Interviewer: The target is the putative signal recognition particle 19 kDa protein from Entamoeba, or possibly one domain of it: MATQQKVDTSRWIVIYPAYIDSELTIAQGRKVSKEVSVKQPNVFDLKKACETLKVNFVLEKQRYSRQQWVMGRVRIQLKDENGVNITSFKNRITLIRAVAESVKNAREEAAKAQPAKKVGKK

The starting design is a 63-residue minibinder: HLSEEEREFLIEEIRTLIYDIRFDIMDLIESGEKMSEEIFRQTMRMIEEDMKDLIRLIRLLLQ

Structure prediction before any mutation:
């Protein structure tokens, strides 16, 4: 069935790339420490992190109010329709930290595997 | 002087902020006594920043 995009995601939380961007200040939108953040994250970094963490998510085409030039966000389900937790993340901040750590780890792994094979532009 | 596209983006952002703020407030109500001081302060900071954004966006929508 191709109608899953009609599902109400009103109880899902949002993460924007800015939340984990080490080049931004808290006033500019960063939500976690620079130690766990990465430079210039994008929505595809977030997508990969959600896949690794095995959470239900969707990508959405929307801008963050504090960083309006960057398009894209992920919306993540932490609780089911009855408000029951369906993940191990108890707080929004702990989820955001876990996403940031996953992106950082993925970039470190890619850097180790890729230096001789980089051919195109990203 | 907002375009229809800008109005739609603002309304979606406001909706998002309301649900994110609600999530954190309910977390404080249900689990605040069990939170570490660090998590509690970080959650309060996120609520404060999201509330600032919410107010700013409402002003833009109603100008």
């Amino acid at each position: 069935m191709a109608t899953q995009q009609k599902v109400d995601t009103s109880r899902w939380i949002v993460i924007y790339p800015a939340y984990i961007d080490s080049e931004l200040t808290i006033a500019q939108g960063r939500k976690v420490s620079k130690e766990v953040s990465v430079k210039q994250p994008n929505v595809f970094d977030l997508k990969k992190a959600c896949e690794t963490l095995k959470v239900n998510f969707v990508l959405e085409k929307q801008r963050y109010s504090r960083q309006q030039w960057v398009m894209g966000r992920v919306r993540i389900q932490l609780k089911d329709e009855n408000g029951v937790n369906i993940t191990s993340f108890k707080n929004r901040i702990t989820l955001i930290r876990a996403v940031a750590e996953s992106v950082k780890n993925a970039r470190e792994e890619a850097a180790k595997a890729q230096p001789a094979k980089k051919v195109g532009k990203k | 002087h907002l375009s229809e596209e800008e109005r739609e983006f603002l309304i979606e952002e406001i909706r998002t902020l309301i649900y994110d703020i609600r999530f954190d407030i309910m977390d404080l109500i249900e689990s605040g006594e069990k939170m570490s001081e660090e998590i509690f302060r970080q959650t309060m900071r996120m609520i404060e920043e999201d509330m600032k954004d919410l107010i700013r966006l409402i002003r833009l929508l109603l100008q």

Where do they meet?

Designer: Two binder helices lie against a positively charged stretch of the target. On the first, Asp20 and Asp24 form salt bridges with target Arg92, while Phe23 rests against target Ile13, Leu78, Lys79 and Arg92. On the second, Asp50 pairs with target Lys31 and Arg92, and Glu49 and Asp53 with target Arg66. All the structures and outcomes here are computational predictions, not measurements.

Interviewer: What does D27K do, on the first helix?

Designer: It is predicted to be strongly damaging. Binder Asp27 makes a hydrogen bond to target Asn91, and with lysine there the complex has no reliable placement. Reversing the charge near target Lys90 and Arg92 plausibly adds repulsion.

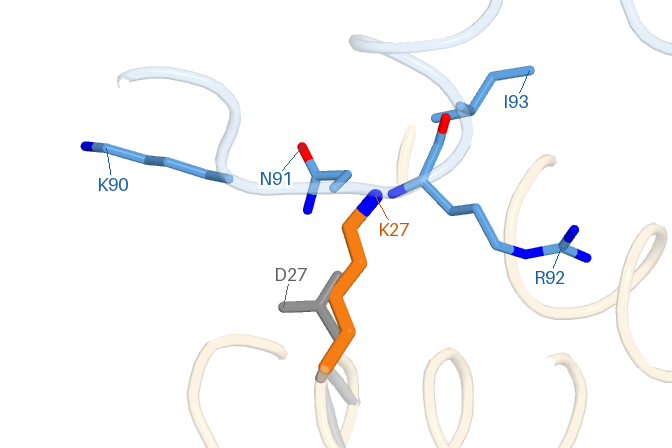
D27K laid onto the earlier design's pose, with the old side chain in gray, the new one in orange, and target Lys90, Asn91, Arg92 and Ile93 in blue. In every panel, a dashed line is a polar contact in that particular model; the discussion ignores those that don't recur across predictions.

Interviewer: And D53P, on the second helix?

Designer: This is also predicted to be severely damaging. Binder Asp53 lies against target Arg66 and forms a salt bridge with it; the proline variant yields no trustworthy pose. Proline removes the charge and tends to disrupt helices, and either could be responsible.

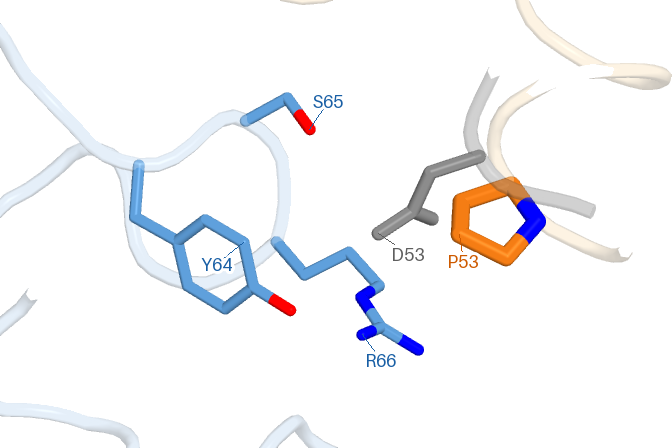
D53P beside target Tyr64, Ser65 and Arg66.

Interviewer: How does F23I fare?

Designer: It is predicted to be tolerated, with no real gain. Of the phenylalanine's four target neighbors, the smaller isoleucine keeps only Ile13. New contacts from binder Phe9 and Glu13 may compensate, though others disappear. The starting design remains the best design so far.

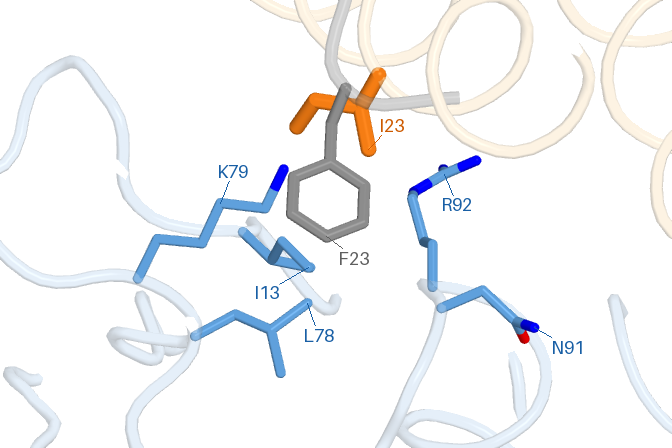
F23I among target Ile13, Leu78, Lys79, Asn91 and Arg92.

Interviewer: What about M46Q?

Designer: The prediction is that it's damaging. Binder Met46 nestles against target Lys31, Arg92 and Ile93. Glutamine still touches Lys31 and Ile93, but meets Arg92 through a hydrogen bond. Lysine and arginine have long hydrocarbon stems, so this spot probably suits a nonpolar side chain better than an amide.

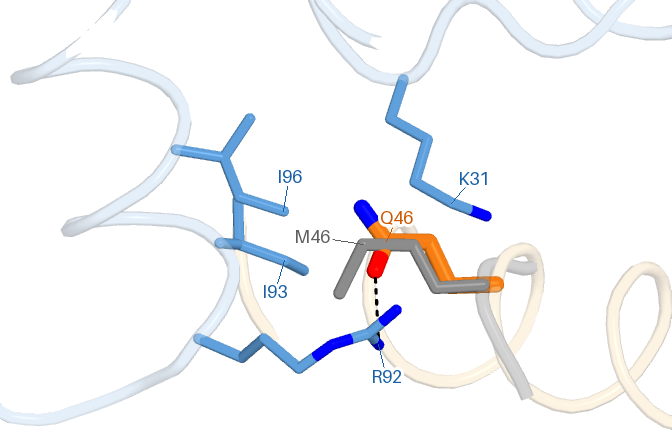
M46Q with target Lys31, Arg92, Ile93 and Ile96.

Interviewer: What happens with T43V?

Designer: That substitution is predicted to be tolerated, making little difference. Binder Thr43 only grazes target Ile93, as does the similarly shaped valine. Swapping a hydroxyl for a methyl seems to matter little with so slight a contact.

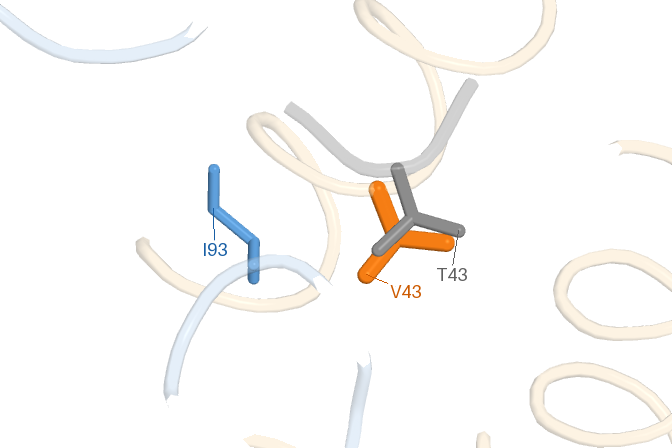
T43V near target Ile93.

Interviewer: Back on the first helix, what does D24L do?

Designer: Leucine is predicted to be highly damaging. Binder Asp24 sits against target Arg92 in a salt bridge, which leucine cannot form, and the variant has no dependable binding arrangement. Losing that charge pairing is a likely contributor.

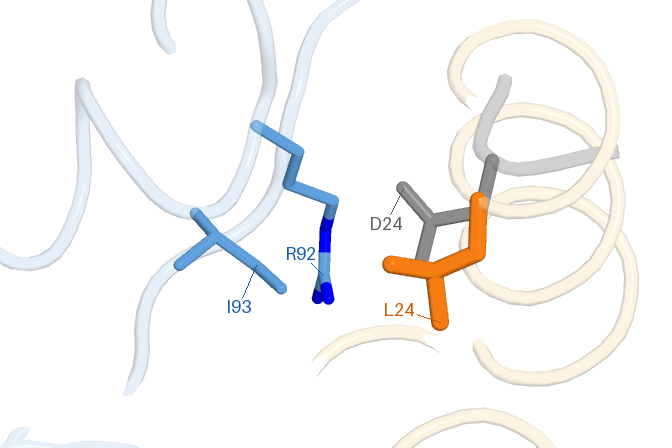
D24L next to target Arg92 and Ile93.

Interviewer: And E38D, on the second helix?

Designer: It is predicted to be strongly advantageous. Binder Glu38 has no consistent target partner, whereas aspartate forms a salt bridge with target Arg97. The charge is unchanged, so the shorter side chain presumably positions it better. Elsewhere, binder Phe9 gains contact with target Gln68, and binder Glu12 with target Gln62 and Arg73. This becomes the best design so far.

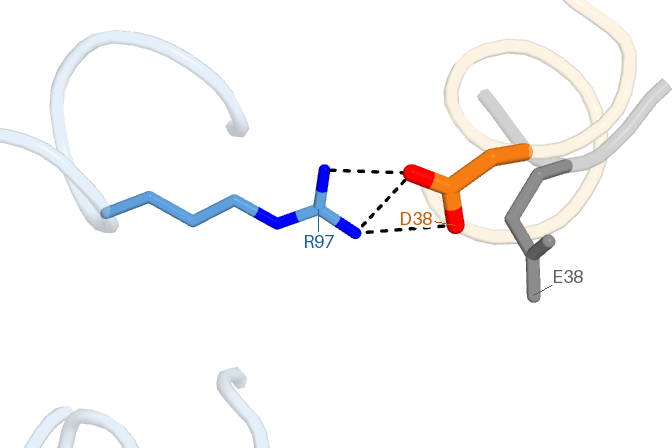
E38D with target Arg97.

Interviewer: With Asp38 in place, what does E12D do?

Designer: This one is predicted to be advantageous, and is carried forward. Binder Glu12 touches target Gln62 and pairs with Arg73 and Arg75, but also approaches the target's negatively charged Glu60. Aspartate keeps just the Arg73 salt bridge and avoids that approach. Meanwhile, binder Glu13 trades target Tyr16, Gln62 and Arg73 for Tyr64 and Ser65. Reduced repulsion, this rearrangement, or both could explain the gain.

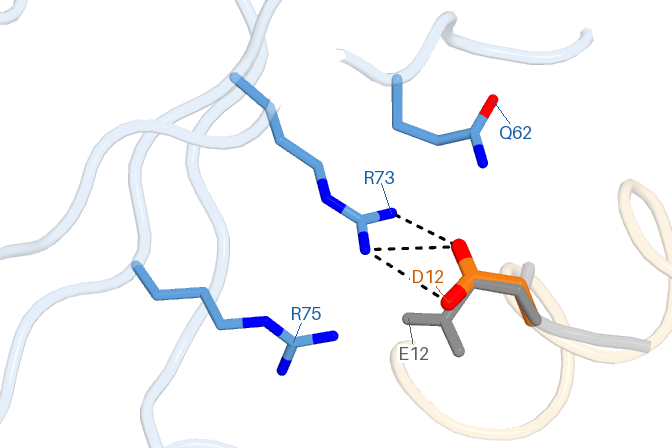
E12D with target Gln62, Arg73 and Arg75.

Interviewer: How about D24E?

Designer: The variant is predicted to be strongly damaging. Glutamate retains the salt bridge to target Arg92 but loses the aspartate's close packing against it. Binder Asp20 also loses its hydrogen bond to the backbone of target Val14, and binder Glu30 its salt bridge with target Lys79. The extra length may nudge the binder out of place, suggesting that fit matters here as well as charge.

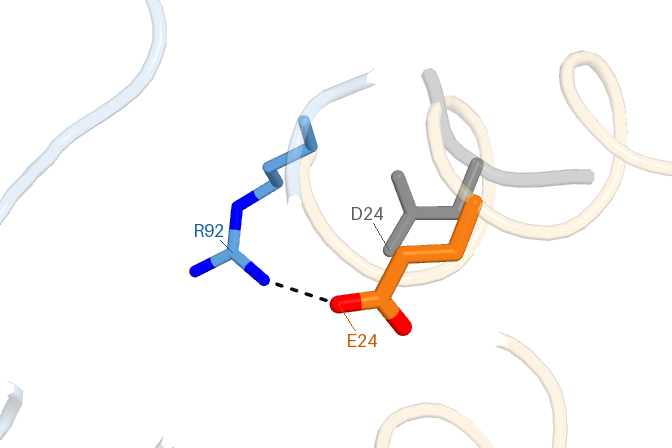
D24E beside target Arg92.

Interviewer: What comes of E49F?

Designer: Phenylalanine is predicted to be advantageous, and joins Asp12 and Asp38 in the best design so far. By this stage, binder Glu49 has lost its original salt bridge and merely leans on target Ile26. The ring instead lies against target Ala27 and Arg66. Aromatic faces can pack well against arginine, so this probably makes better use of the position than an unpaired acid.

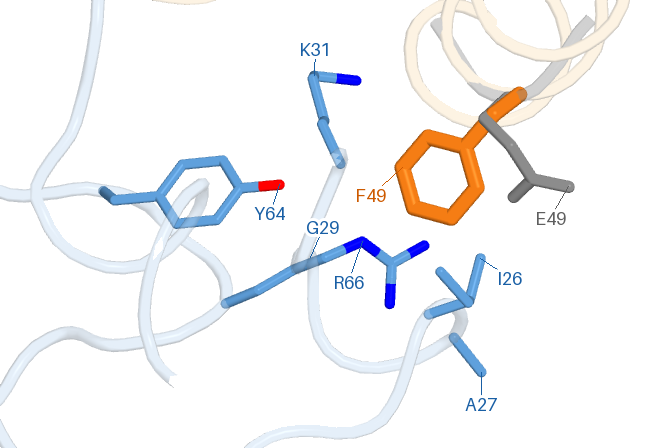
E49F among target Ile26, Ala27, Gly29, Lys31, Tyr64 and Arg66.

Interviewer: And T16H?

Designer: It is predicted to be tolerated, without improving the design. Histidine preserves the threonine's contact with target Val14 and adds packing and a hydrogen bond with target Tyr16. However, binder Asp20 loses its salt bridge to target Arg92, which may cancel the benefit. Thr16 stays.

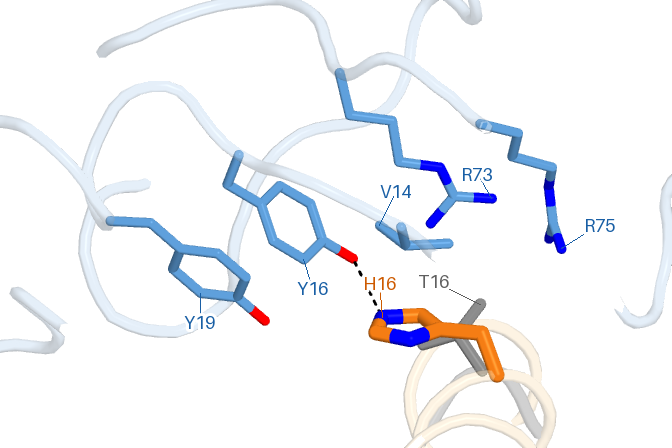
T16H with target Val14, Tyr16, Tyr19, Arg73 and Arg75.

Interviewer: What is the effect of S31I, at the end of the first helix?

Designer: The substitution is predicted to be very damaging. Neither serine nor isoleucine has a lasting target contact, so direct contacts don't explain it. Elsewhere, binder Asp27 switches from target Asn91 to Lys79, binder Asp38 loses target Arg97, and binder Ile39 loses target Ile93. A bulky, branched residue may disturb the turn between the helices.

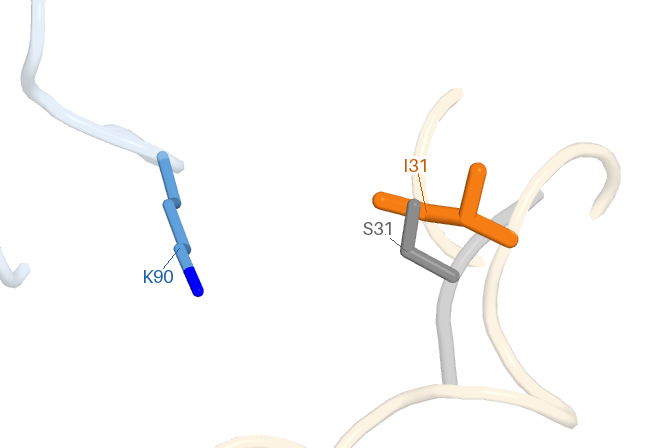
S31I near target Lys90.

Interviewer: And S31G, at the same position?

Designer: Glycine is predicted to be tolerated, leaving things about level. It has no stable target partner either. That suggests the serine hydroxyl is dispensable and that isoleucine's problem is its bulk or shape. Ser31 is retained.

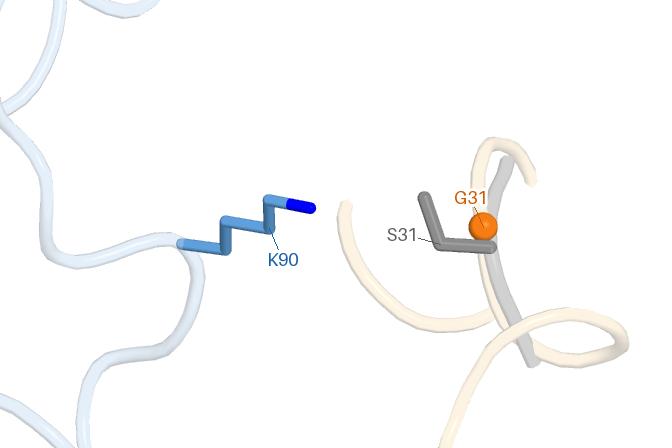
S31G near target Lys90.

Interviewer: What does R56F do, on the second helix?

Designer: It is predicted to be severely damaging. Binder Arg56 makes a hydrogen bond to target Ser65 and lies against target Arg66 despite their like charges. Phenylalanine loses the hydrogen bond and only brushes Arg66. Binder Phe9 also lets go of target Ser65 and Gln68, and binder Tyr19 of target Ser10. The arginine's reach and hydrogen bonding apparently outweigh any repulsion.

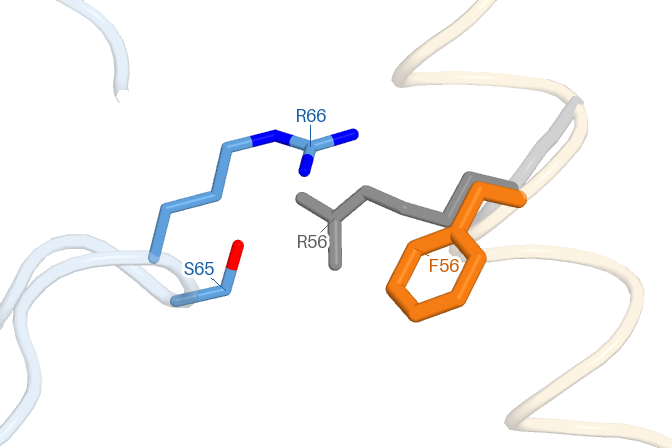
R56F with target Ser65 and Arg66.

Interviewer: How does I39V turn out?

Designer: Valine is predicted to be tolerated, with no appreciable change. Binder Ile39 touches target Asn91, Ile93 and Thr94, while valine, one carbon smaller, reaches only Asn91. The lost contacts seem to contribute little, but there is no gain, so Ile39 stays.

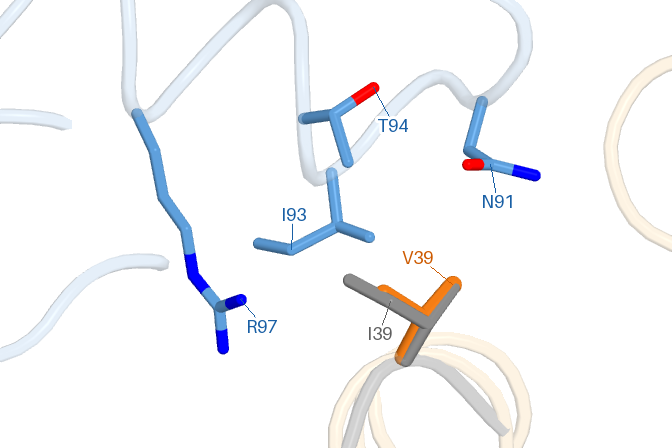
I39V with target Asn91, Ile93, Thr94 and Arg97.

Interviewer: And D24P?

Designer: Proline is predicted to be strongly damaging. It removes the acid that pairs with and rests against target Arg92, and no credible pose emerges. It may also bend the first helix, although leucine and glutamate fare badly here too, so helix disruption need not be the whole explanation.

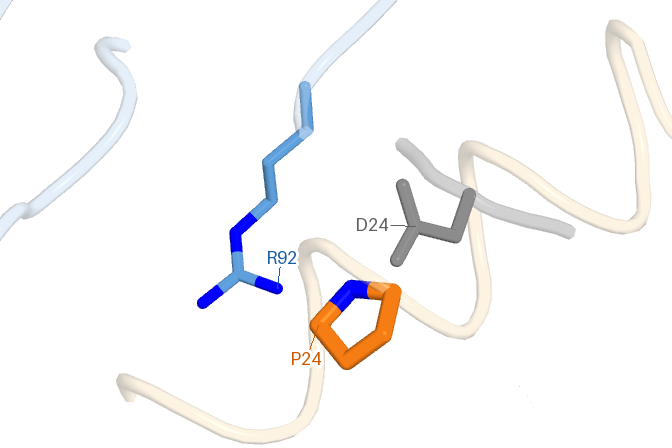
D24P beside target Arg92.

Interviewer: Which design is best overall?

Designer: The one carrying E12D + E38D + E49F. It is predicted to be far better than the start, and its modelled interface is a confident one. Its sequence is: HLSEEEREFLIDEIRTLIYDIRFDIMDLIESGEKMSEDIFRQTMRMIEFDMKDLIRLIRLLLQ

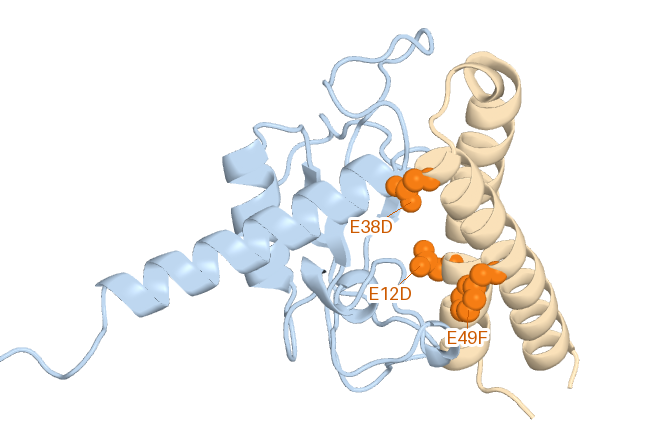
The whole final complex, with the target in pale blue, the binder in pale orange, and the side chains that differ from the start as orange spheres.

Interviewer: So what does this target want from a binder?

Designer: The predictions favor precisely placed acids facing its basic residues. Binder Asp20, Asp24 and Asp50 surround target Arg92, and position 24 accepts none of the replacements tried. Aspartate also beats glutamate at binder positions 12 and 38, opposite target Arg73 and Arg97. Binder Asp27, facing target Asn91, and Asp53, facing target Arg66, look worth keeping, though each is compared with only one drastic alternative.

Between these charges, the predictions favor nonpolar packing: binder Met46 against target Lys31, Arg92 and Ile93, and Phe49 against target Ala27 and Arg66. Binder position 56 prefers arginine, which hydrogen bonds to target Ser65, over phenylalanine. There is some latitude at binder positions 16, 23, 39 and 43.

The predictions argue against proline at binder positions 24 and 53, a positive charge at 27, a polar amide at 46, a bulky branched residue at 31, and lengthening the acid at 24, even when its salt bridge survives.